# Fitting a nanobody to a DUF6285 protein

A phenylalanine sits near the end of a helix, just before a short loop with two glycines in a row. It marks our site on a DUF6285 domain-containing protein from Chloroflexota. Every structure and outcome here comes from computation rather than experiment.

The target, possibly one domain of a longer protein, is: MYDRPTAQELIEAVRLHLEQAIIPAVKADRKLYFQTLVAINVLKIVEREMTLREDHLEAEWERMNTFIEGGSLFEFARTDQREDVLRLANRTLCQEIRQGKYDDDDHALFAHLKQTVMEQLEVANPRYLKKLAAEDTDPSRDAWHNR

The starting nanobody is: QVQLVESGGGLVQAGGSLRLSCAASGRTSYMILTGWFRQAQGKEREFVATILSDGYGIYYTNSVKGRFTISRDDATNTVYLQMNSLKPEDTAIYYCAALSSFTISPGSTPRFTFYWGQGTQVTVSS

Folding the sequences together gives this model.
């Protein structure tokens, strides 16, 4: 256990300082005001990543393991390898899809990809995720590009 | 399909060295990782080392760190395990294994497949 304050508490303190002290001080400078709002949003993304990363990683690992034949990812990958293995497996999957190796009837693969995108949106843009859940469960809009 | 052919096992004295090779053929462009496992008599198969296909992820079990080195030659699709400072405890059958990406085909729910070599015996005498 690290000494206090933790990394999460330090980031929260900087974000709160920007919101409570800096934003009021720079309101008259529209460029600096907007840049400060962007910085606050970036810190919020980091805070959500720190909170959610381990749960998202575990869930994705469990889903990916259901696609394994002839062995188990638990045999190959220790806990410290899981993110690297998932990153590479997903990259390879995307390359195969791009090369025309689709299966439109593969509901399990589609559900896995959709869940991965929804988890990424939960970190990057939770308001967009809530909007999609209220209107449509299709995450076709890329929240990364709207900011 | 991926086929894995191992070579380089044998008998060596404690403190000696061996180099294992794993040559991959077939559908190798979809391989995600390649690695080495070993099974001593009367024990379960255990992880030894892996290397990811992008060349950046190299992992070792704690008992071999500093003594074993995994490496890859992309031109020949061959993965090597250089084993130095060998101990009697390293005596085992060494298996090459690879995890390949999924194949979209009728009835194929599994998306990734492990392929295993036949194994090569390493015996370290005291």
């Amino acid at each position: 256990m690290y000494d206090r304050p933790t990394a999460q508490e330090l980031i929260e303190a900087v974000r709160l300082h920007l919101e409570q002290a800096i934003i009021p001080a720079v309101k008259a400078d529209r460029k600096l005001y907007f840049q400060t709002l962007v910085a606050i949003n970036v810190l919020k993304i980091v805070e959500r990543e720190m909170t959610l990363r381990e749960d998202h990683l575990e869930a994705e690992w469990e889903r990916m393991n259901t696609f394994i034949e002839g062995g188990s990812l638990f045999e190959f990958a220790r806990t410290d390898q899981r993110e690297d293995v998932l990153r590479l497996a997903n990259r390879t999957l995307c390359q195969e899809i791009r090369q025309g190796k689709y299966d439109d009837d593969d509901h399990a693969l589609f559900a896995h990809l959709k869940q991965t995108v929804m988890e990424q949106l939960e970190v990057a843009n939770p308001r967009y995720l809530k909007k999609l859940a209220a209107e449509d469960t299709d995450p076709s809009r890329d929240a990364w590009h709207n900011r | 399909q991926v086929q894995l052919v191992e070579s380089g096992g044998g008998l060596v004295q404690a403190g000696g060295s061996l180099r294992l090779s794993c040559a991959a053929s077939g559908r190798t462009s979809y391989m995600i990782l390649t690695g080495w496992f070993r099974q001593a008599q009367g024990k379960e198969r255990e992880f030894v080392a892996t290397i990811l296909s992008d060349g950046y992820g190299i992992y070792y079990t704690n008992s071999v760190k500093g003594r074993f080195t995994i490496s890859r030659d992309d031109a020949t699709n061959t993965v090597y395990l250089q084993m130095n400072s060998l101990k009697p405890e390293d005596t085992a059958i060494y298996y090459c294994a690879a995890l390949s990406s999924f194949t979209i085909s009728p009835g194929s729910t599994p998306r990734f497949t492990f392929y295993w070599g036949q194994g090569t015996q390493v015996t370290v005498s005291s």

Numbering runs sequentially along each chain, not by an antibody scheme. That phenylalanine is the target's Phe67, and the binder's CDR3 runs past it and along the loop from Glu69 to Ser72. CDR1 meets the helix bearing Leu88 and Glu96, while CDR2 and the framework cover Phe76. Each round mutates the template, our best binder so far.

## L33Q/A98D/P110E

Is L33Q/A98D/P110E likely to make the binder stickier? No, it is predicted to be less sticky.

The variant cannot be placed reliably. In the template, CDR1's Leu33 rests on the target's Phe76 and Val85, CDR3's Pro110 rests on Phe67, and Ala98 has no steady partner. Polar replacements may suit these greasy contacts poorly, though we cannot single out one mutation.

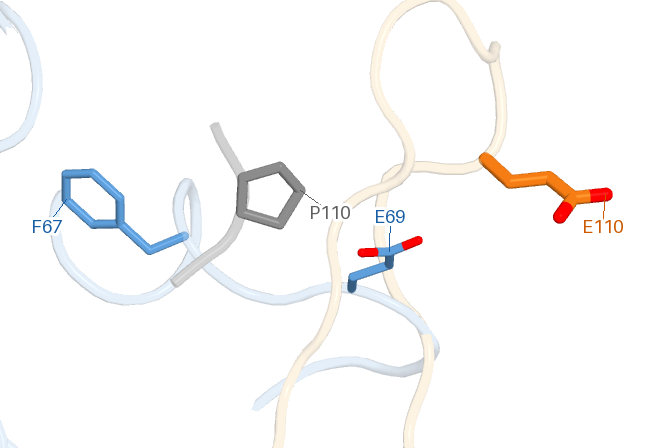
P110E, laid onto the template's pose near the target's Phe67 and Glu69, with the old side chain gray, the new one orange and target residues blue. Dashes in these pictures mark polar contacts in a single prediction; some don't hold up in repeat predictions, and the text doesn't count them.

## I32D/S101V/T113I

Does I32D/S101V/T113I give a better binder than the template? No, the prediction is a poorer one.

No trustworthy pose emerges. Aspartate puts a charge where the binder's Ile32 meets the target's Leu88 and Ala89, and valine lacks the hydroxyl that Ser101 offers the target's Glu96. Either could hurt. Thr113, in CDR3, only grazes Glu69 in the template.

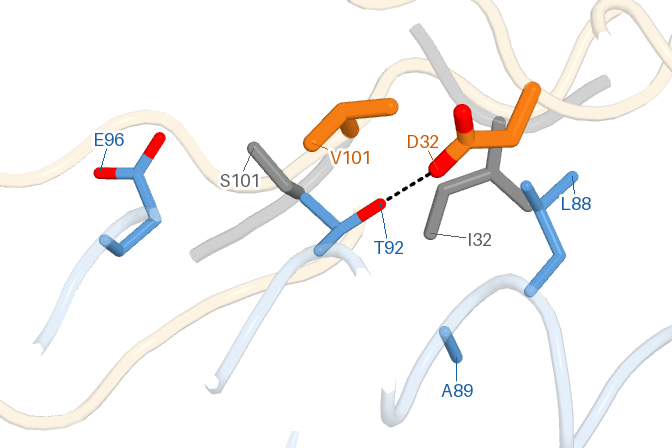
I32D and S101V with the target's Leu88, Ala89, Thr92 and Glu96.

## Y30F/S108T/F112V

Is the binder improved by Y30F/S108T/F112V? It appears not; predicted binding hardly changes.

In CDR1, Phe30 loses the tyrosine's hydrogen bonds to the target's Gln99 and Lys101 but lies against Thr92 and Glu96. The binder's Thr108 finds no steady partner. Val112 gives up the target's Met64 and Ala89, yet keeps Ile68 and the backbone hydrogen bonds to Phe67 and Glu69, which may explain the tolerance.

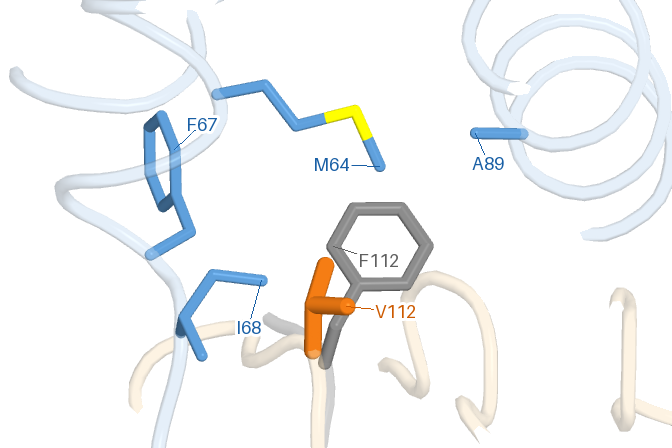
F112V with the target's Met64, Phe67, Ile68 and Ala89.

## Y30E/I32R/L33R

Should Y30E/I32R/L33R tighten the grip? No, a looser grip is expected.

The model offers no dependable arrangement. Glutamate replaces a ring lying on the target's acidic Glu96, and arginines replace the side chains covering Phe76, Val85, Leu88 and Ala89. Like-charge repulsion and buried charge are both plausible costs for CDR1.

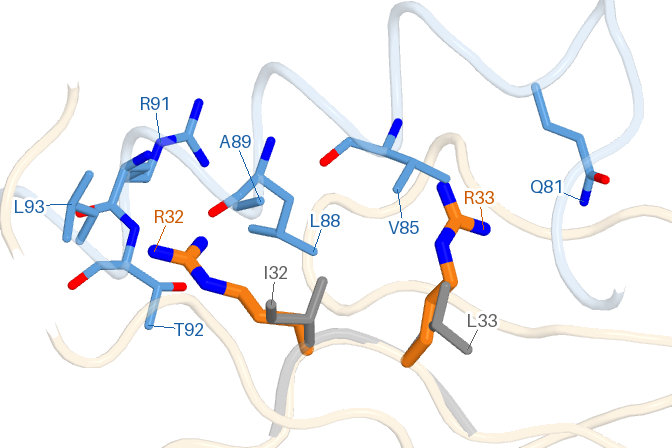
I32R and L33R, laid onto the template's pose, with the target's Val85, Leu88, Ala89 and Thr92.

## R111Y

Is the R111Y version the better binder? Yes, it is predicted to be.

Arg111 in CDR3 only brushes the target's Phe67. Tyrosine nestles among the target's Phe67, Leu93, Tyr102, Asp106 and Leu109, hydrogen bonds to Asp106, and pairs its backbone with that of Phe67. A ring with a polar tip seems well matched to this mostly hydrophobic pocket with an acid at its edge. This variant becomes the template.

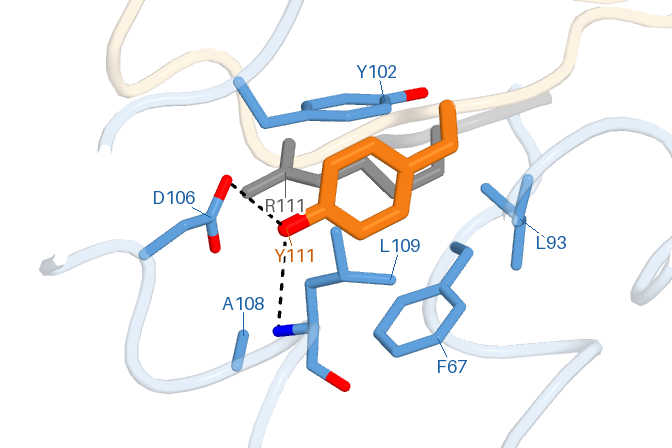
R111Y with the target's Phe67, Leu93, Tyr102, Asp106 and Leu109.

## F102L/F112D/F114I

Does F102L/F112D/F114I improve the binder? It appears not; predicted binding worsens sharply.

The pose becomes uncertain. The binder's Phe102 has little contact to lose, but Phe112 sits among the target's Met64, Ala89, Thr92 and Leu93, an unpromising home for aspartate. Phe114 spreads over the glycine loop and Phe76, which isoleucine may cover less well.

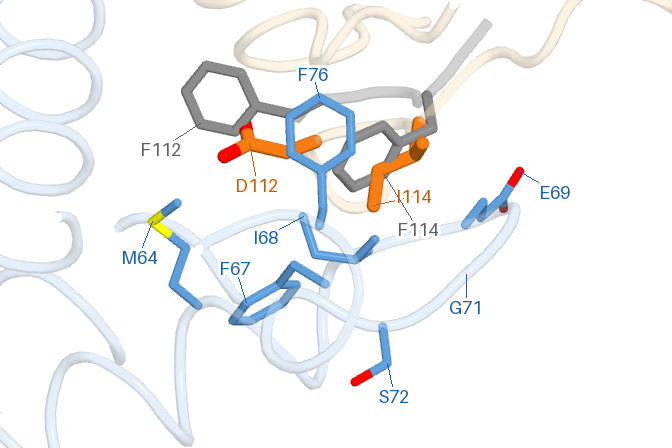
F114I and F112D with the target's Met64, Phe67, Ile68, Glu69 and Phe76.

## T50S/I104V/P110G

Is T50S/I104V/P110G likely to add stickiness? No, the prediction is about the same.

In CDR2, Ser50 trades threonine's packing on the target's Phe76 for a hydrogen bond to Gln81. In CDR3, Gly110 only skims Phe67 and Glu69, where proline sits snugly, and Val104 grazes the target's Tyr102. Small gains and losses may cancel, and the template stays.

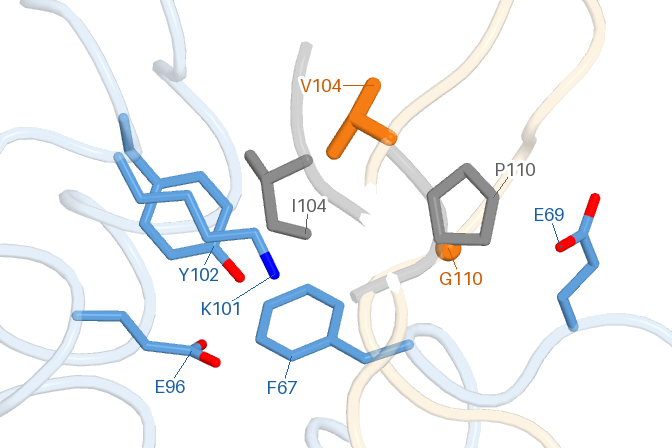
P110G and I104V with the target's Phe67, Glu69, Lys101 and Tyr102.

## S101N

Does S101N outdo the template? No, it is computed to bind less well.

The binder's Asn101 keeps serine's hydrogen bond to the target's Glu96 and adds packing against it, so the contacts do not explain the loss. Perhaps this part of CDR3 has room only for a small side chain.

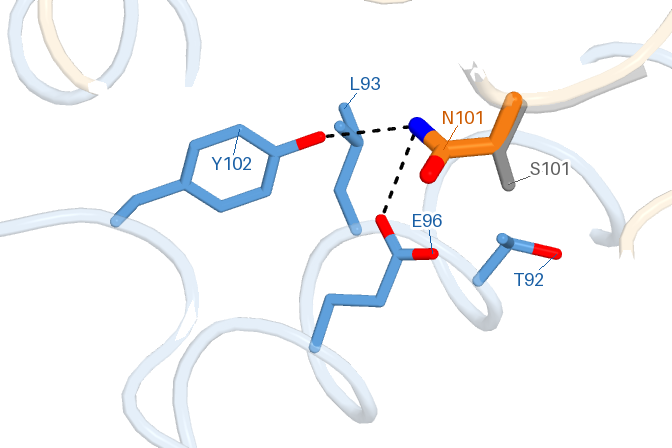
S101N with the target's Thr92, Leu93, Glu96 and Tyr102.

## F102L/P106S/G107S

Is the binder improved by F102L/P106S/G107S? It appears so, according to the prediction.

In CDR3, Leu102 gains a backbone hydrogen bond to the target's Lys101, and Phe112 regains contact with Ile68. The new serines lie lightly by the target's Asp103 and Asp106, an acidic edge that should suit hydroxyls. The loop may settle better, but no single mutation can take the credit. All three enter the template.

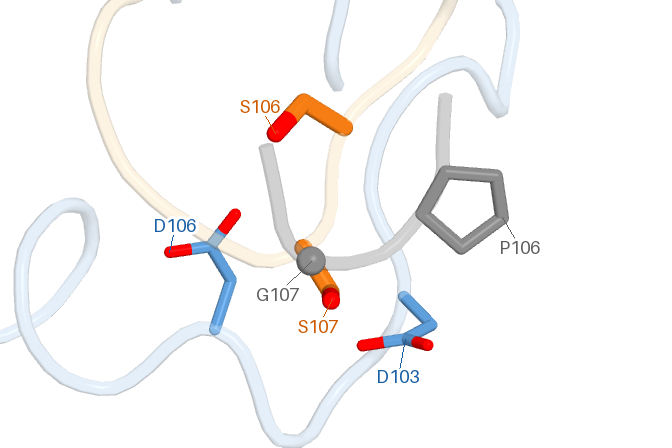
G107S and P106S with the target's Asp103 and Asp106.

## T50V/S101L/F114L

Will T50V/S101L/F114L make the binder stickier? No, it is likely to be far less sticky.

The binder's Val50 still meets the target's Phe76 but loses the hydrogen bond that Thr50 now makes to Gln81. Leu101 presses on Thr92 and Glu96 without serine's bond, and Leu102 lets go of the target's Lys101. Leu114 keeps its backbone bond to Glu69, exchanging Ile68 and Ser72 for Leu73. The missing polar contacts are plausible culprits.

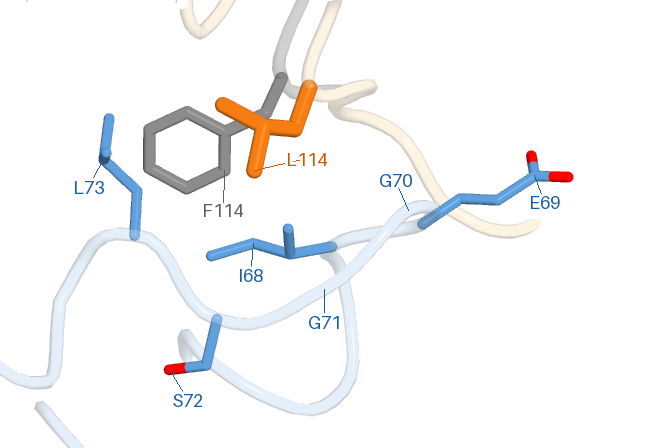
F114L with the target's loop region from Ile68 to Leu73.

## F114G

Is F114G a better binder than the template? No, it is predicted to be much poorer.

No convincing complex forms in the model. The binder's Phe114 covers the target's Ile68, Gly70, Gly71 and Ser72 while its backbone bonds to Glu69. Glycine removes that cover and adds flexibility, probably undermining the backbone pairing too. Here one mutation alone accounts for the loss.

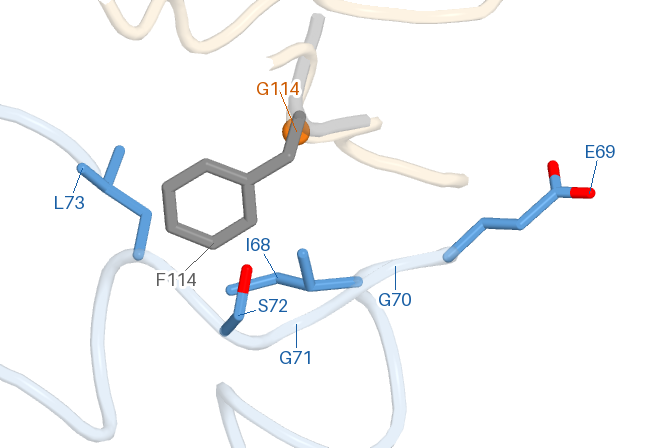
F114G with the target's Ile68, Glu69, Gly70, Gly71, Ser72 and Leu73.

## L52Y/Y111S/F114V

Does L52Y/Y111S/F114V help? It appears not; modelled binding falls steeply.

The binder's position is left unresolved. Serine is too short to fill Tyr111's pocket beside the target's Phe67, and valine offers the glycine loop less surface than Phe114. In CDR2, tyrosine may also crowd the spot where Leu52 meets the target's Asp84 and Leu88.

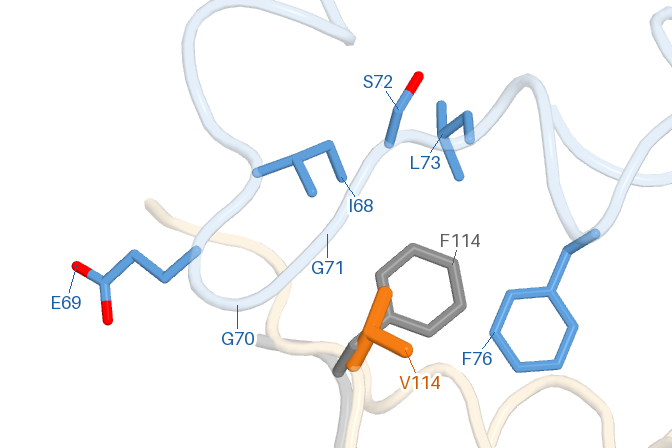
F114V with the target's Ile68 to Leu73 and Phe76.

## L52Q/S106L/F114A

Is L52Q/S106L/F114A likely to stick more firmly? No, far less firmly, by prediction.

There is no reliable pose to inspect. Alanine, like glycine, strips most of the side chain from binder position 114, which could be enough. Gln52 also brings polarity to the target's Leu88, and Leu106 puts a greasy group near the target's Asp106.

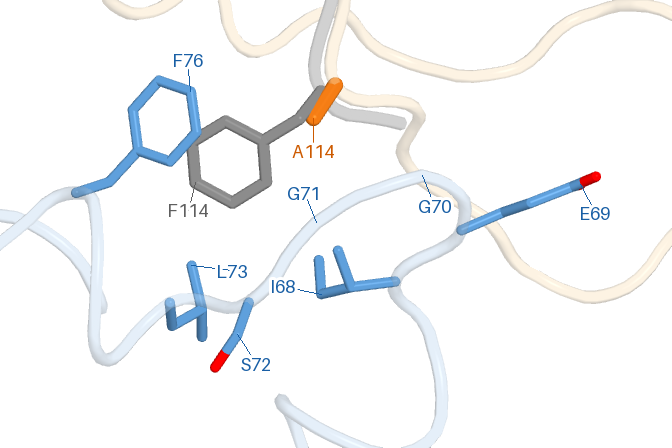
F114A with the target's Ile68 to Leu73 and Phe76.

## Y59K/T109L/F112V

Does Y59K/T109L/F112V beat the template? No, its predicted binding is much weaker.

The model cannot settle on a docking. In the template, CDR2's Tyr59 lies along the target's Arg78, Asp80 and Gln81, Thr109 leans on Phe67, and Phe112 reaches Met64, Ile68, Ala89, Thr92 and Leu93. F112V was tolerated earlier in different company, so either its companions do the harm or this template depends more on the ring.

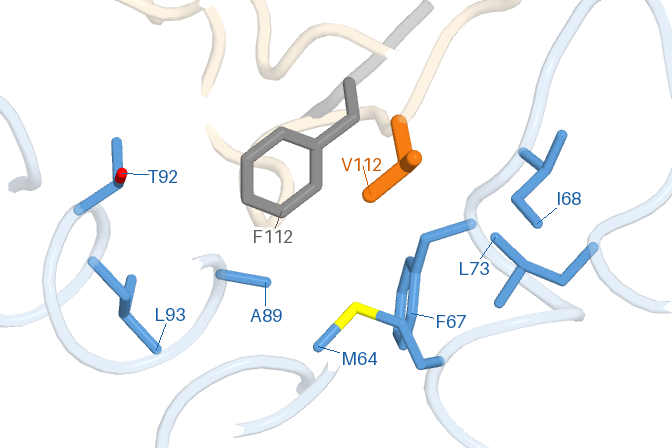
F112V with the target's Met64, Phe67, Ile68, Ala89, Thr92 and Leu93.

## T50I/S101Q/S105Y

Is the binder improved by T50I/S101Q/S105Y? It appears not; predicted binding worsens.

The binder's Ile50 keeps the target's Phe76 but cannot hydrogen bond to Gln81. Gln101 bonds to Thr92 instead of Glu96, and Leu102 again loses the target's Lys101, which Tyr105, like the serine it replaces, only grazes. The result fits a preference for small hydroxyl side chains at binder positions 50 and 101.

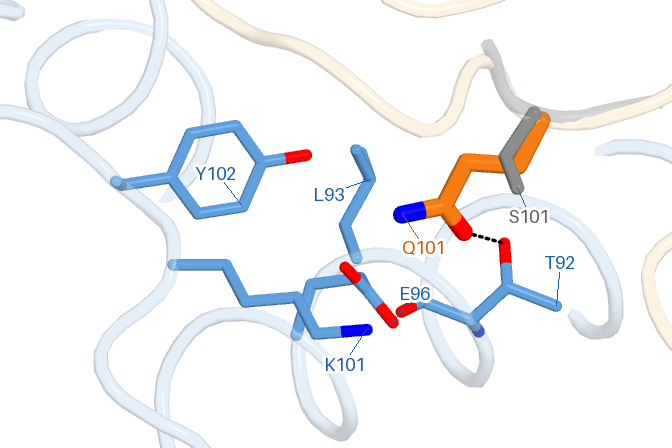
S101Q with the target's Thr92, Leu93, Glu96, Lys101 and Tyr102.

## F114L

Does F114L alone make the binder stickier? No, predicted binding is essentially unchanged.

The binder's Leu114 keeps the backbone bond to the target's Glu69 and rests on Gly71 and Phe76. A sizeable hydrophobic side chain apparently suffices without being aromatic. The large loss with T50V/S101L/F114L therefore probably arises from the other two mutations or from the combination. The template keeps phenylalanine.

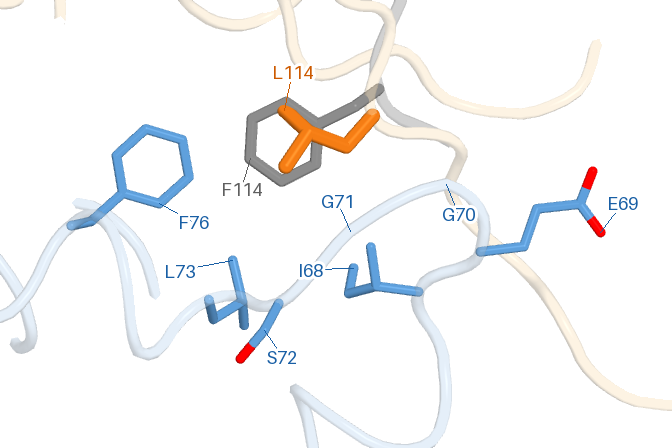
F114L with the target's Ile68 to Leu73 and Phe76.

## I32L/T103P/T109G

Is I32L/T103P/T109G the better binder? Yes, the prediction favors it.

In CDR1, Leu32 covers the target's Leu88 and Ala89 just as isoleucine does. In CDR3, Pro103 grazes the target's Lys101, and Gly109 gives up threonine's contact with Phe67. The binder's Leu52 also slips off Leu88. These contacts do not account for the gain, though proline and glycine may favor a useful loop shape. All three mutations are kept.

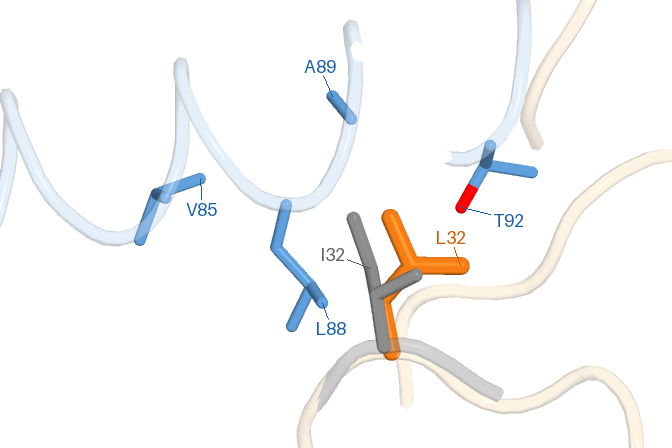
I32L with the target's Val85, Leu88, Ala89 and Thr92.

## What this target asks of a binder

The best design carries I32L/F102L/T103P/P106S/G107S/T109G/R111Y. It is predicted to bind far better than the start, with moderate confidence in the modelled interface.

Its sequence is: QVQLVESGGGLVQAGGSLRLSCAASGRTSYMLLTGWFRQAQGKEREFVATILSDGYGIYYTNSVKGRFTISRDDATNTVYLQMNSLKPEDTAIYYCAALSSLPISSSSGPYFTFYWGQGTQVTVSS

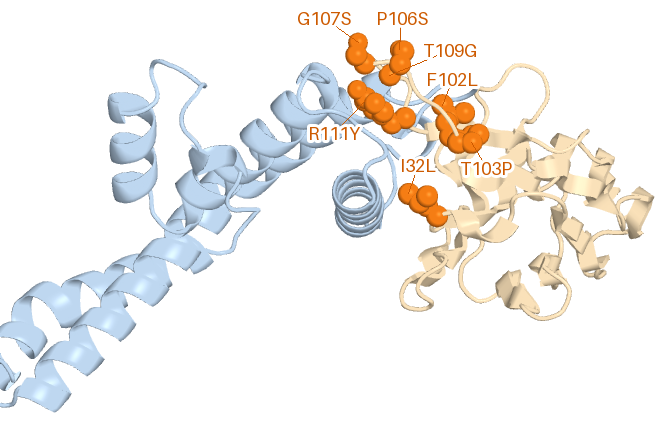
The final complex, with the target pale blue, the binder pale orange and side chains that differ from the start as orange spheres.

The predictions favor a CDR3 that pairs its backbone with the target's Phe67 and Glu69 and covers the surrounding hydrophobic surface. The binder's Tyr111 fills the pocket beside Phe67, and position 114 needs hydrophobic bulk, either phenylalanine or leucine. Phenylalanine is the safer choice at 112, although valine is tolerated in one setting.

Around that core, the predictions favor aliphatic side chains at binder positions 32 and 33, facing the target's Val85, Leu88 and Ala89. They also favor serine at 101 for Glu96, and threonine or serine at 50 for Gln81. The binder's Phe37 and Phe47 cover Phe76, while Arg45 pairs with Glu75 and Tyr59 with Asp84, though no round tests these contacts in isolation.

The clearest things to avoid, as computed, are glycine at binder position 114 and asparagine at 101. Other small residues at 114, other replacements for Ser101 and charges on the hydrophobic contacts also accompany predicted losses, but only in combination with further mutations.